# Editing a helical minibinder against a Cip1-like domain

A phenylalanine in a loop of the target, a Cip1-like core domain-containing protein from Bacteroidota, met side chains from two helices of a 65-residue minibinder. All structures here were modelled, and every effect on binding was a computational judgement of the modelled interface, not a measurement.

Target sequence: MRLGFKIQDLKFKILFCLIVQLFISSCKSDGDLVFHDSFEFYDIGTAPLGPWSTAGNGLVKVDTTKSHSGKQSVYFESGEGFANRAFLRLEGTPLFPFMYNRITGSFYIWLEEASPDGIHWTMVQGTGPVRDQDYSSEVRYGGQHNKKLMANYDTQRKKSDCWQHSATGIPEKEWVKIGWQFDGNNQLMKFWLNDELIEDLTVIGKGQGCVSDDLDEKWVFPVFEELMIGWVDYQTGGGTRRFWIDDVMFYQ

Starting binder: MLSREQRFAEWMAANELIEKVDQLEDDEPSLEALEKLFRKVGPEAQRQFRRYLEHYRPDILDRFR

In silico complex, binder last:
């Protein structure tokens, strides 16, 4: 829910001014808030299908066991392998296309346990066609080995699959704010934990390597048409990931 | 069955109602005005708004049946 105000007495005027001042200051540092889903008005036990759809065979449902704000959030179970992923998906109008082809967003996650060593996983993914080309690309934030975070780039041309590893792990069993930016026109992406920039997850133009053996492969970001937030374990053997997400926000 | 785009529009309509109820003067003219807006939105927006009221304003839920 967005902040609504009644400006009819001194207490509300003071509170309104303080809240607006904080909100304006935050927007200036992070851009203007243009989307917020707190998941408070969906039926419990079903997927929150207002602006969202789901991807994968995993479980996605509104739940009251945990929430960052309010009374409910979205609970996920992501199973083993790609088919059993669990994502919320946004696509199309009115949210897409984002101004300047740039997605800046955040959400809170309470993750029971990140995937075990050896499993590659994705939490946030943006996808779309590459400008003036006949293929799509995607950029991702996720992780691998020892629960450490990672940025990825992939194309449907099948010669890419590129990465940039971080020394930073993902927090478990506590609410953490995940922030990210995919700047599609500048081939730039950034990642934050609890509003602190994770420097080694900043990617400018290319990462640390690619499966294609093209050591100089540049990451060519798409014109974004799709965003997914959730979880996929690409390999089997890691069991089920269980987590809650709340307060998905986008900034312009 | 609503398309994704229609669901998004209903979601936005529900959020508009929620913003208004959060700013509501709890007097009869204000409640009547809100009820009129509620009757103009689609059934999915109505359902989402009623869900919000169940959480935060159960005292007025019966007016939005």
């Amino acid at each position: 829910m967005r902040l609504g105000f009644k400006i009819q007495d001194l207490k509300f005027k003071i509170l309104f001014c303080l809240i607006v001042q904080l909100f304006i200051s935050s927007c200036k540092s992070d851009g203007d808030l243009v989307f917020h889903d707190s998941f408070e008005f969906y039926d419990i036990g079903t997927a929150p299908l207002g602006p969202w759809s789901t991807a994968g065979n995993g479980l996605v449902k509104v739940d009251t066991t945990k929430s960052h704000s309010g009374k409910q959030s979205v609970y996920f179970e992501s199973g083993e392998g790609f088919a059993n992923r669990a994502f919320l998906r946004l696509e199309g109008t009115p949210l897409f296309p984002f101004m300047y082809n740039r997605i800046t967003g955040s959400f809170y996650i309470w993750l029971e346990e990140a995937s075990p060593d050896g499993i590659h996983w994705t939490m946030v993914q943006g996808t779309g066609p590459v400008r003036d080309q006949d293929y799509s690309s995607e950029v991702r934030y996720g992780g691998q080995h020892n629960k450490k975070l990672m940025a990825n780039y992939d194309t449907q041309r099948k010669k890419s699959d590129c990465w940039q590893h971080s020394a930073t792990g993902i927090p478990e069993k506590e609410w953490v704010k995940i922030g990210w930016q995919f700047d599609g026109n500048n081939q730039l992406m950034k990642f934050w934990l609890n509003d602190e920039l994770i420097e080694d997850l900043t990617v400018i133009g290319k990462g640390q390597g690619c499966v294609s053996d093209d050591l100089d492969e540049k990451w060519v970001f798409p014109v974004f048409e799709e965003l997914m937030i959730g979880w996929v374990d690409y390999q089997t053997g890691g069991g089920t990931r269980r987590f809650w997400i709340d307060d998905v926000m986008f900034y312009q | 069955m609503l398309s994704r785009e229609q669901r998004f529009a209903e979601w936005m309509a529900a959020n508009e109602l929620i913003e208004k109820v959060d700013q509501l003067e709890d007097d009869e003219p204000s409640l009547e005005a809100l009820e009129k807006l509620f009757r103009k939105v689609g059934p999915e927006a109505q359902r989402q708004f009623r869900r919000y009221l169940e959480h935060y304003r159960p005292d007025i839920l019966d007016r939005f049946r």

That phenylalanine, target F41, touched binder helices 1 and 3. Each variant was made from and compared with the template, the best design up to that point. Edited positions always belong to the binder.

## F8M

F8, in helix 1, rested against target P51, P94 and L95. Incorporating F8M was predicted to reduce affinity. The variant could not be placed reliably, perhaps because flexible methionine fitted this nonpolar patch less well than a flat ring.

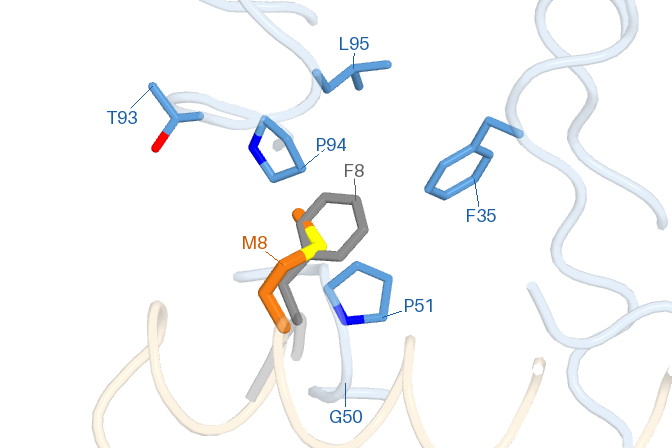
F8M near target P51, P94 and L95, with the old side chain gray, the new one orange and target residues blue. Each close-up shows one of several predicted models, with close polar atoms joined by dashes; the text follows the consensus of the predictions, so the two can differ.

## M12I+Q48F+Y52W

M12, in helix 1, touched target P94. In helix 3, Q48 lay against target F41, which Y52 only grazed. The computed result was much tighter binding, and this variant became the template.

The binder shifted, and F48 reached target F41, Y42 and G50. I12 had no stable contact, while binder W52 brushed target E40 and F41. Wider aromatic packing by F48 was a plausible cause, but no edit was tested alone.

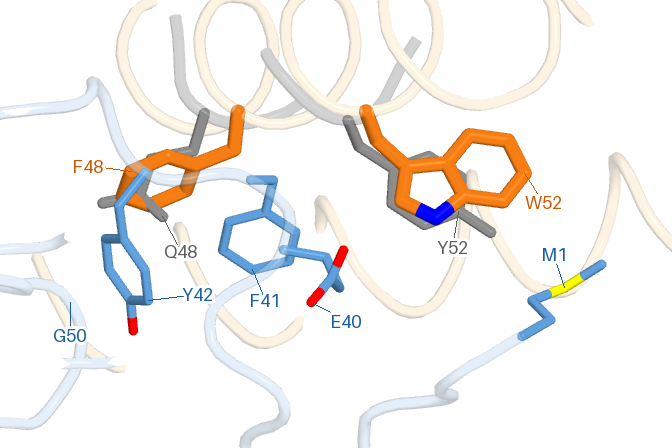
Q48F+Y52W with target E40, F41, Y42 and G50.

## W11H

W11, in helix 1, nestled among target F35, H36, D37, F41, G50 and P51, hydrogen bonding to D37 and Y42. W11H was expected to weaken the complex greatly. No dependable binding position emerged, and the smaller, more polar histidine probably could not fill the space.

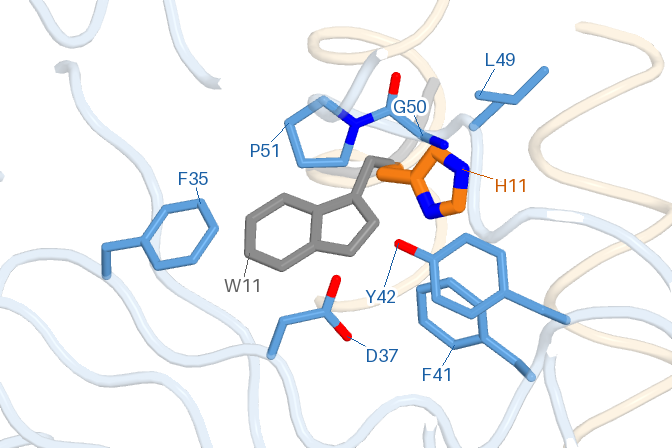
W11H laid onto the earlier pose, with target F35, D37, F41, Y42 and P51.

## R51N

R51, in helix 3, touched target F41 and I44 and hydrogen bonded to Q72 and the Y42 backbone. Relative to the template, R51N strengthened the predicted association, and it was carried forward.

N51 stayed against target F41 and formed hydrogen bonds with its backbone and with D43. A short amide may have suited this nearby loop because it had less flexibility to lose on binding than arginine.

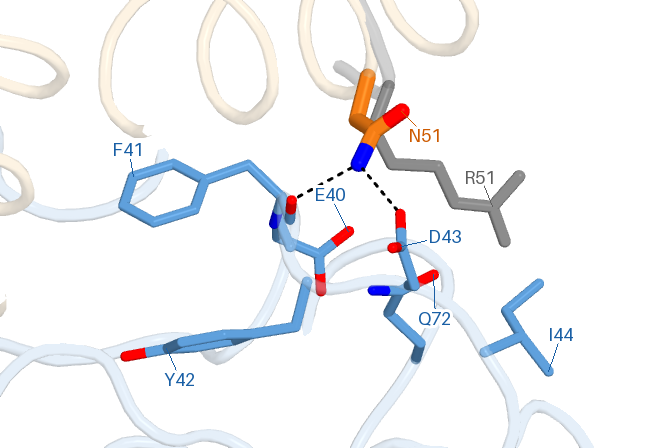
R51N with target F41, Y42, D43, I44 and Q72.

## F8L+A14L+Y56W

F8 contacted target F35, P51, P94 and L95, and A14 sat against F41. Y56, in helix 3, touched and hydrogen bonded to target E40. Incorporating F8L+A14L+Y56W was predicted to reduce affinity sharply. The binder's placement became uncertain. Losing the ring at position 8 echoed F8M, although either enlarged side chain could also have crowded the interface.

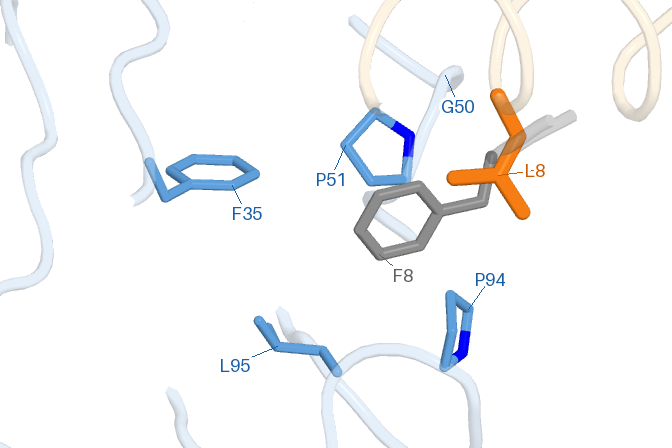
F8L with target F35, P51, P94 and L95.

## W11F+N15R+W52Y

W11 made its broad contact, including hydrogen bonds to target D37 and Y42. N15, one turn along, touched target F41, and binder W52 skimmed E40 and F41. The computed outcome was much weaker binding.

In a shifted pose, F11 retained some packing but neither hydrogen bond, and Y52 only grazed target F41. Binder R7 and F8 lost target L49 and L95, respectively. New hydrogen bonds from R15 and binder H55 to the target backbone at H36 and K71 apparently did not compensate.

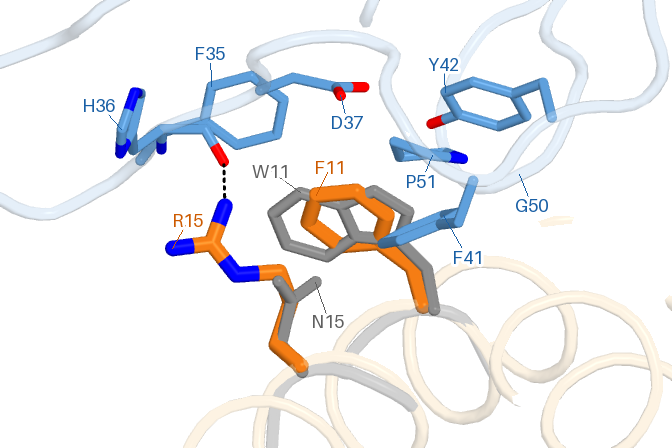
W11F+N15R with target H36, D37, F41, Y42 and P51.

## Y56Q

Y56 offered target E40 both a ring and a hydrogen bond. Y56Q was expected to weaken the complex. Q56 found no lasting partner, although binder W52 settled against target F41. A polar group alone seemed unable to replace the ring's packing.

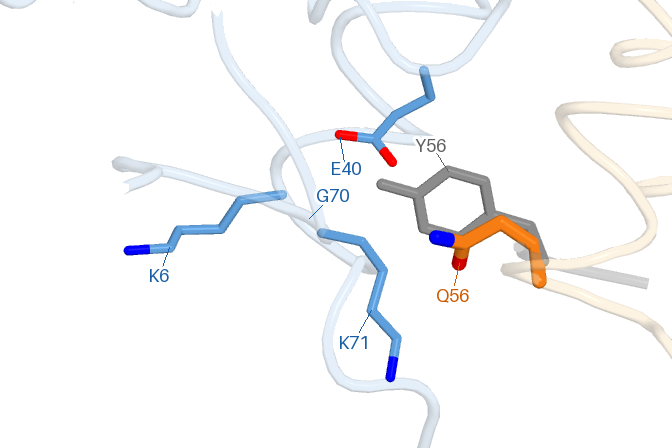
Y56Q with target E40, G70 and K71.

## R4Q

R4, early in helix 1, lay against target E91 and hydrogen bonded to the backbone of E91 and T93. Relative to the template, R4Q left the predicted association essentially unaltered and was not kept. Q4 bonded to the target P51 backbone instead, apparently an even exchange.

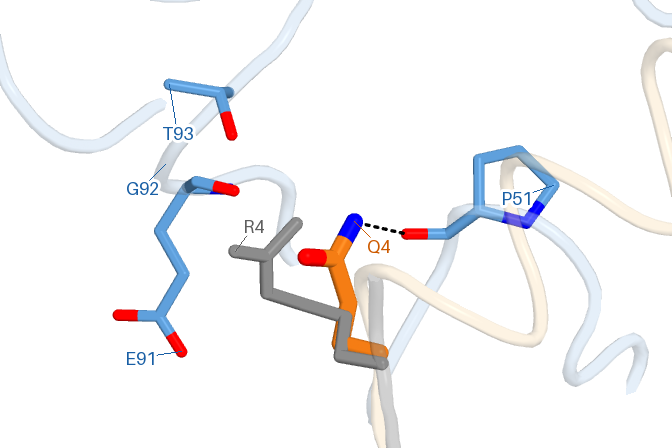
R4Q with target P51, E91 and T93.

## N15G+I18Y+N51A

N15 and I18 in helix 1 touched target F41, as did N51, which also hydrogen bonded to that loop. Incorporating N15G+I18Y+N51A was predicted to lower affinity greatly. No reliable complex was obtained. Alanine could not preserve the bonds of N51, glycine may have loosened the helix, and tyrosine may have been too large, but these effects were not separable.

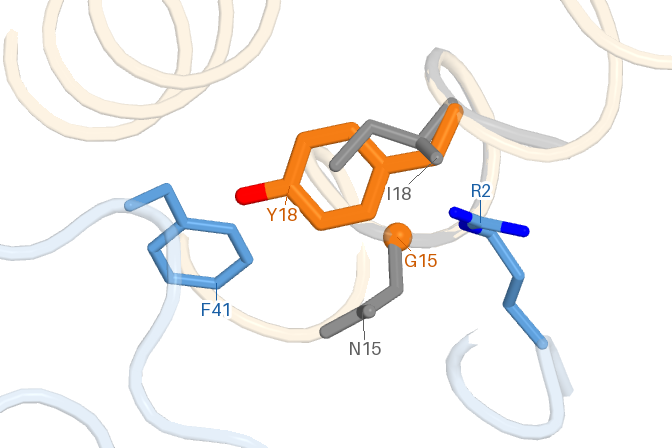
N15G+I18Y laid onto the earlier pose, with target R2 and F41.

## N15Q+E19Y+F48K

N15 touched target F41, E19 in helix 1 had no regular partner, and F48 covered target F41, Y42 and G50. Binding was computed to be far weaker, and the model could not position the variant with confidence. Placing a charged lysine against aromatic rings was one likely cost.

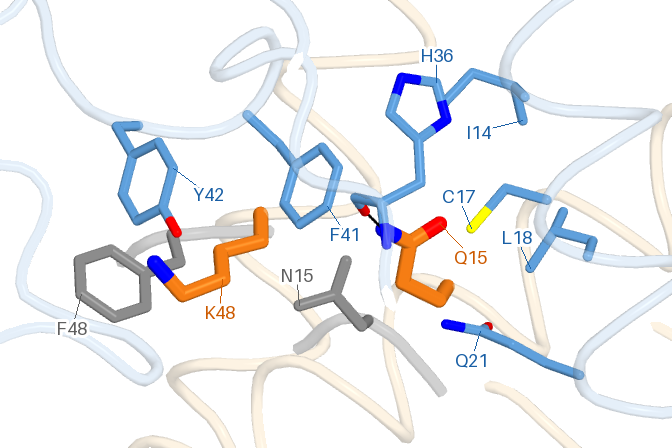
N15Q+F48K with target H36, F41 and Y42.

## R4Q+I18V+Y56F

R4 bonded to the target backbone at E91 and T93, I18 touched F41, and Y56 packed and bonded with E40. R4Q+I18V+Y56F was expected to strengthen the complex, and the variant became the template.

Q4 leaned on target P51 and hydrogen bonded to the P51 and R89 backbone. V18 kept target F41, and binder W52 now packed there too. F56 lay against target E40 and G70, suggesting that the tyrosine hydroxyl was dispensable. Since R4Q alone had been neutral, the gain probably involved the other edits or the combination.

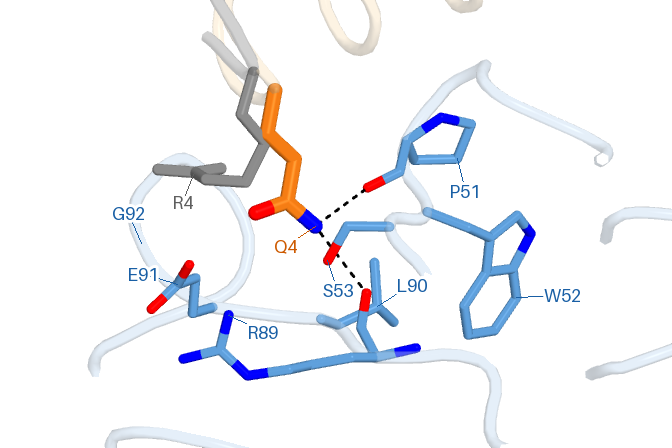
R4Q with target P51, R89 and E91.

## E16F+V18W+W52V

E16, in helix 1, touched target Q8 and formed a salt bridge with K11, while V18 and binder W52 contacted target F41. Relative to the template, these edits greatly weakened the predicted association.

F16 had no consistent contact. W18 left target F41 for L3 and the M1 backbone, and V52 touched L3 and F41. Contacts near the target's N terminus seemed a poor trade for the salt bridge and the original packing.

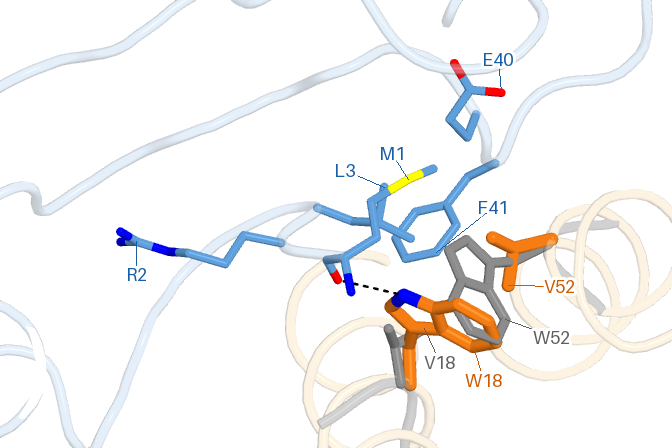
V18W+W52V with target M1, L3 and F41.

## N15R+F48N+W52Y

N15, F48 and binder W52 all met target F41, with F48 extending to Y42 and G50. Incorporating N15R+F48N+W52Y was predicted to cut affinity substantially. R15 only brushed target H36 and F41, N48 retained F41 alone, and Y52 moved to E40. Thinner packing around the F41 loop was the likely reason.

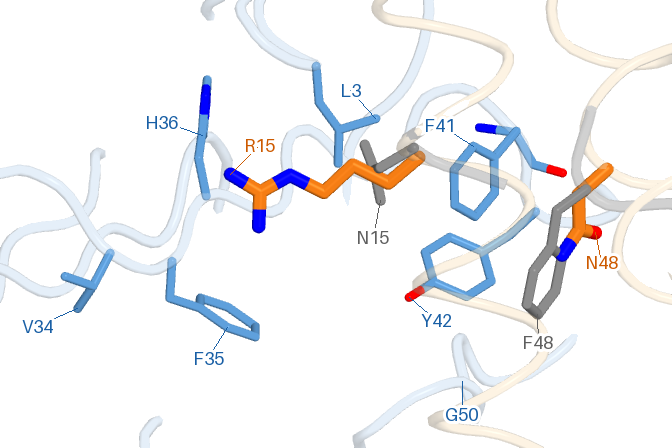
N15R+F48N with target H36, F41, Y42 and G50.

## I12L+F48I+N51S

I12 lightly touched target I7, K11 and P94. F48 covered the target F41 loop, and N51 hydrogen bonded to it. The computed result was far weaker binding, with no trustworthy pose. Isoleucine lacked a flat face and serine lacked asparagine's reach, so either might have contributed.

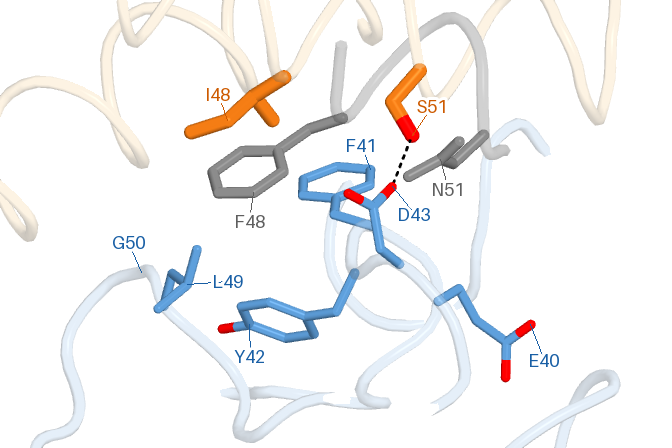
F48I+N51S with target F41, Y42, D43 and G50.

## W11Y

In this template, W11 contacted target F35, H36, D37, F41 and P51 and hydrogen bonded to Y42. W11Y was expected to weaken the complex severely.

Y11 kept most of the packing but exchanged the bond to target Y42 for one to the H36 backbone. Together with W11H, this suggested that the site favored the indole's particular size and hydrogen-bond geometry.

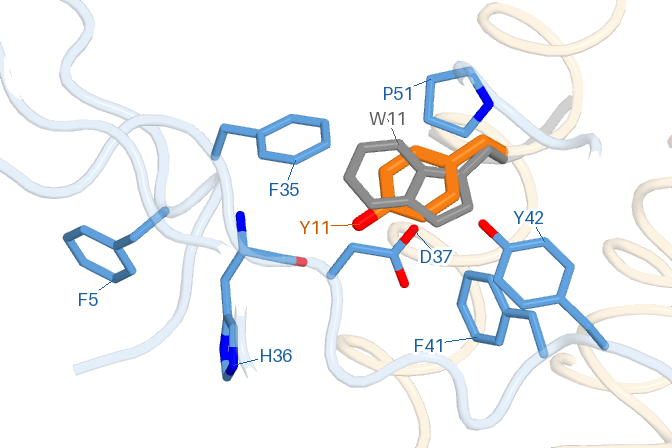
W11Y with target F35, H36, D37, F41, Y42 and P51.

## D22G

D22, late in helix 1, made only glancing contact with target R2. Relative to the template, D22G did not appreciably alter the predicted association and was not retained. The pose shifted and G22 had no steady partner, so the original contact had probably contributed little.

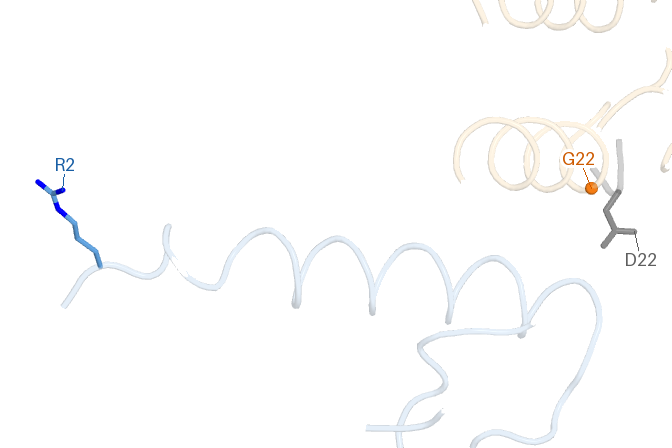
D22G with target R2.

## Q4M+E16Q+V21M

Q4 bonded to the target backbone at P51 and R89, E16 paired with target K11, and V21 in helix 1 had no persistent contact. Incorporating Q4M+E16Q+V21M was predicted to reduce affinity greatly.

The binder moved, none of the new side chains held a contact, and binder E5 lost its hydrogen bond to target T93. The loss of several polar anchors offered a reasonable explanation.

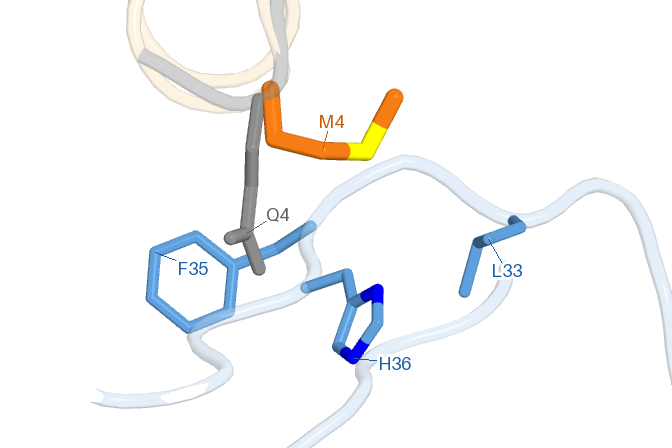
Q4M with the old binder laid onto the new pose, beside target L33, F35 and H36.

## F8I+E16Q+N51A

F8 rested on target F35, P51 and P94, E16 formed the K11 salt bridge, and N51 bonded to target D43 and the F41 backbone. Much weaker binding was computed, and the binder's position was unresolved. The variant removed a ring, a charge and an amide together, so no single cause could be assigned.

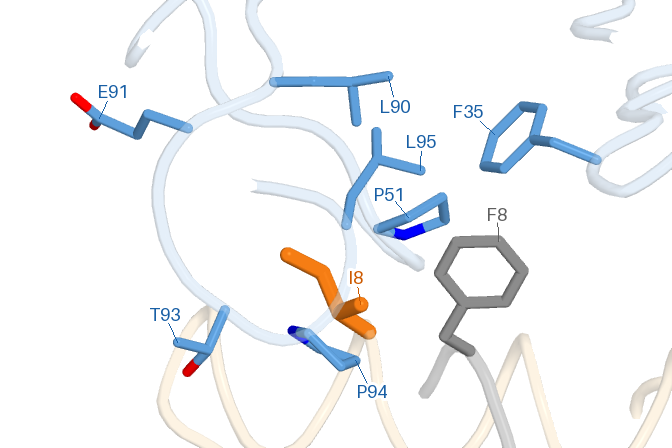
F8I with target F35, P51 and P94.

## The final design

The best design carried R4Q+M12I+I18V+Q48F+R51N+Y52W+Y56F. Its interface was modelled with confidence, and its predicted binding was far stronger than that of the starting binder.

Final binder: MLSQEQRFAEWIAANELVEKVDQLEDDEPSLEALEKLFRKVGPEAQRFFRNWLEHFRPDILDRFR

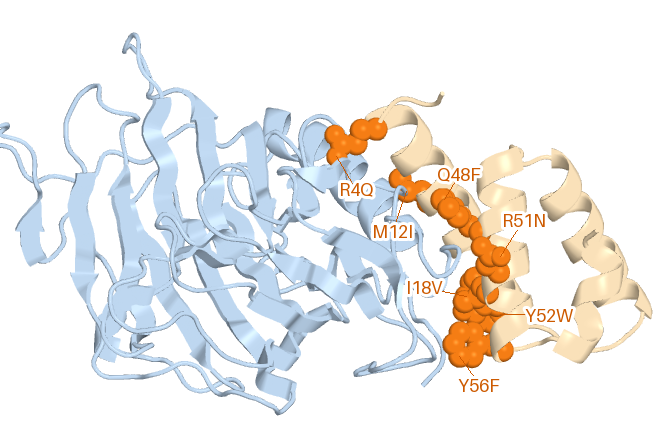
The final complex, with the target pale blue, the binder pale orange and side chains changed from the start as orange spheres.

## What the target favored

The predictions favored surrounding target F41 with binder W11, A14, N15, V18, F48, N51 and W52. Single edits gave the clearest support for tryptophan at 11, phenylalanine at 8 against the target's prolines, and asparagine at 51 bonding to the loop. Position 56 favored a ring beside target E40, with no apparent need for a hydroxyl.

Combined edits pointed, less certainly, to phenylalanine at 48, a compact nonpolar residue at 18 and glutamate at 16 opposite target K11. Position 4 accepted arginine or glutamine, both able to bond to the target backbone, and position 22 tolerated glycine. Binder E5, R7, R47 and H55 supplied polar contacts but were never edited.

The predictions argued against replacing the rings at 8, 11 or 48, stripping hydrogen-bonding groups from 4 or 51, neutralizing E16, or putting a bulky aromatic at 18, although several of these changes were seen only in combination.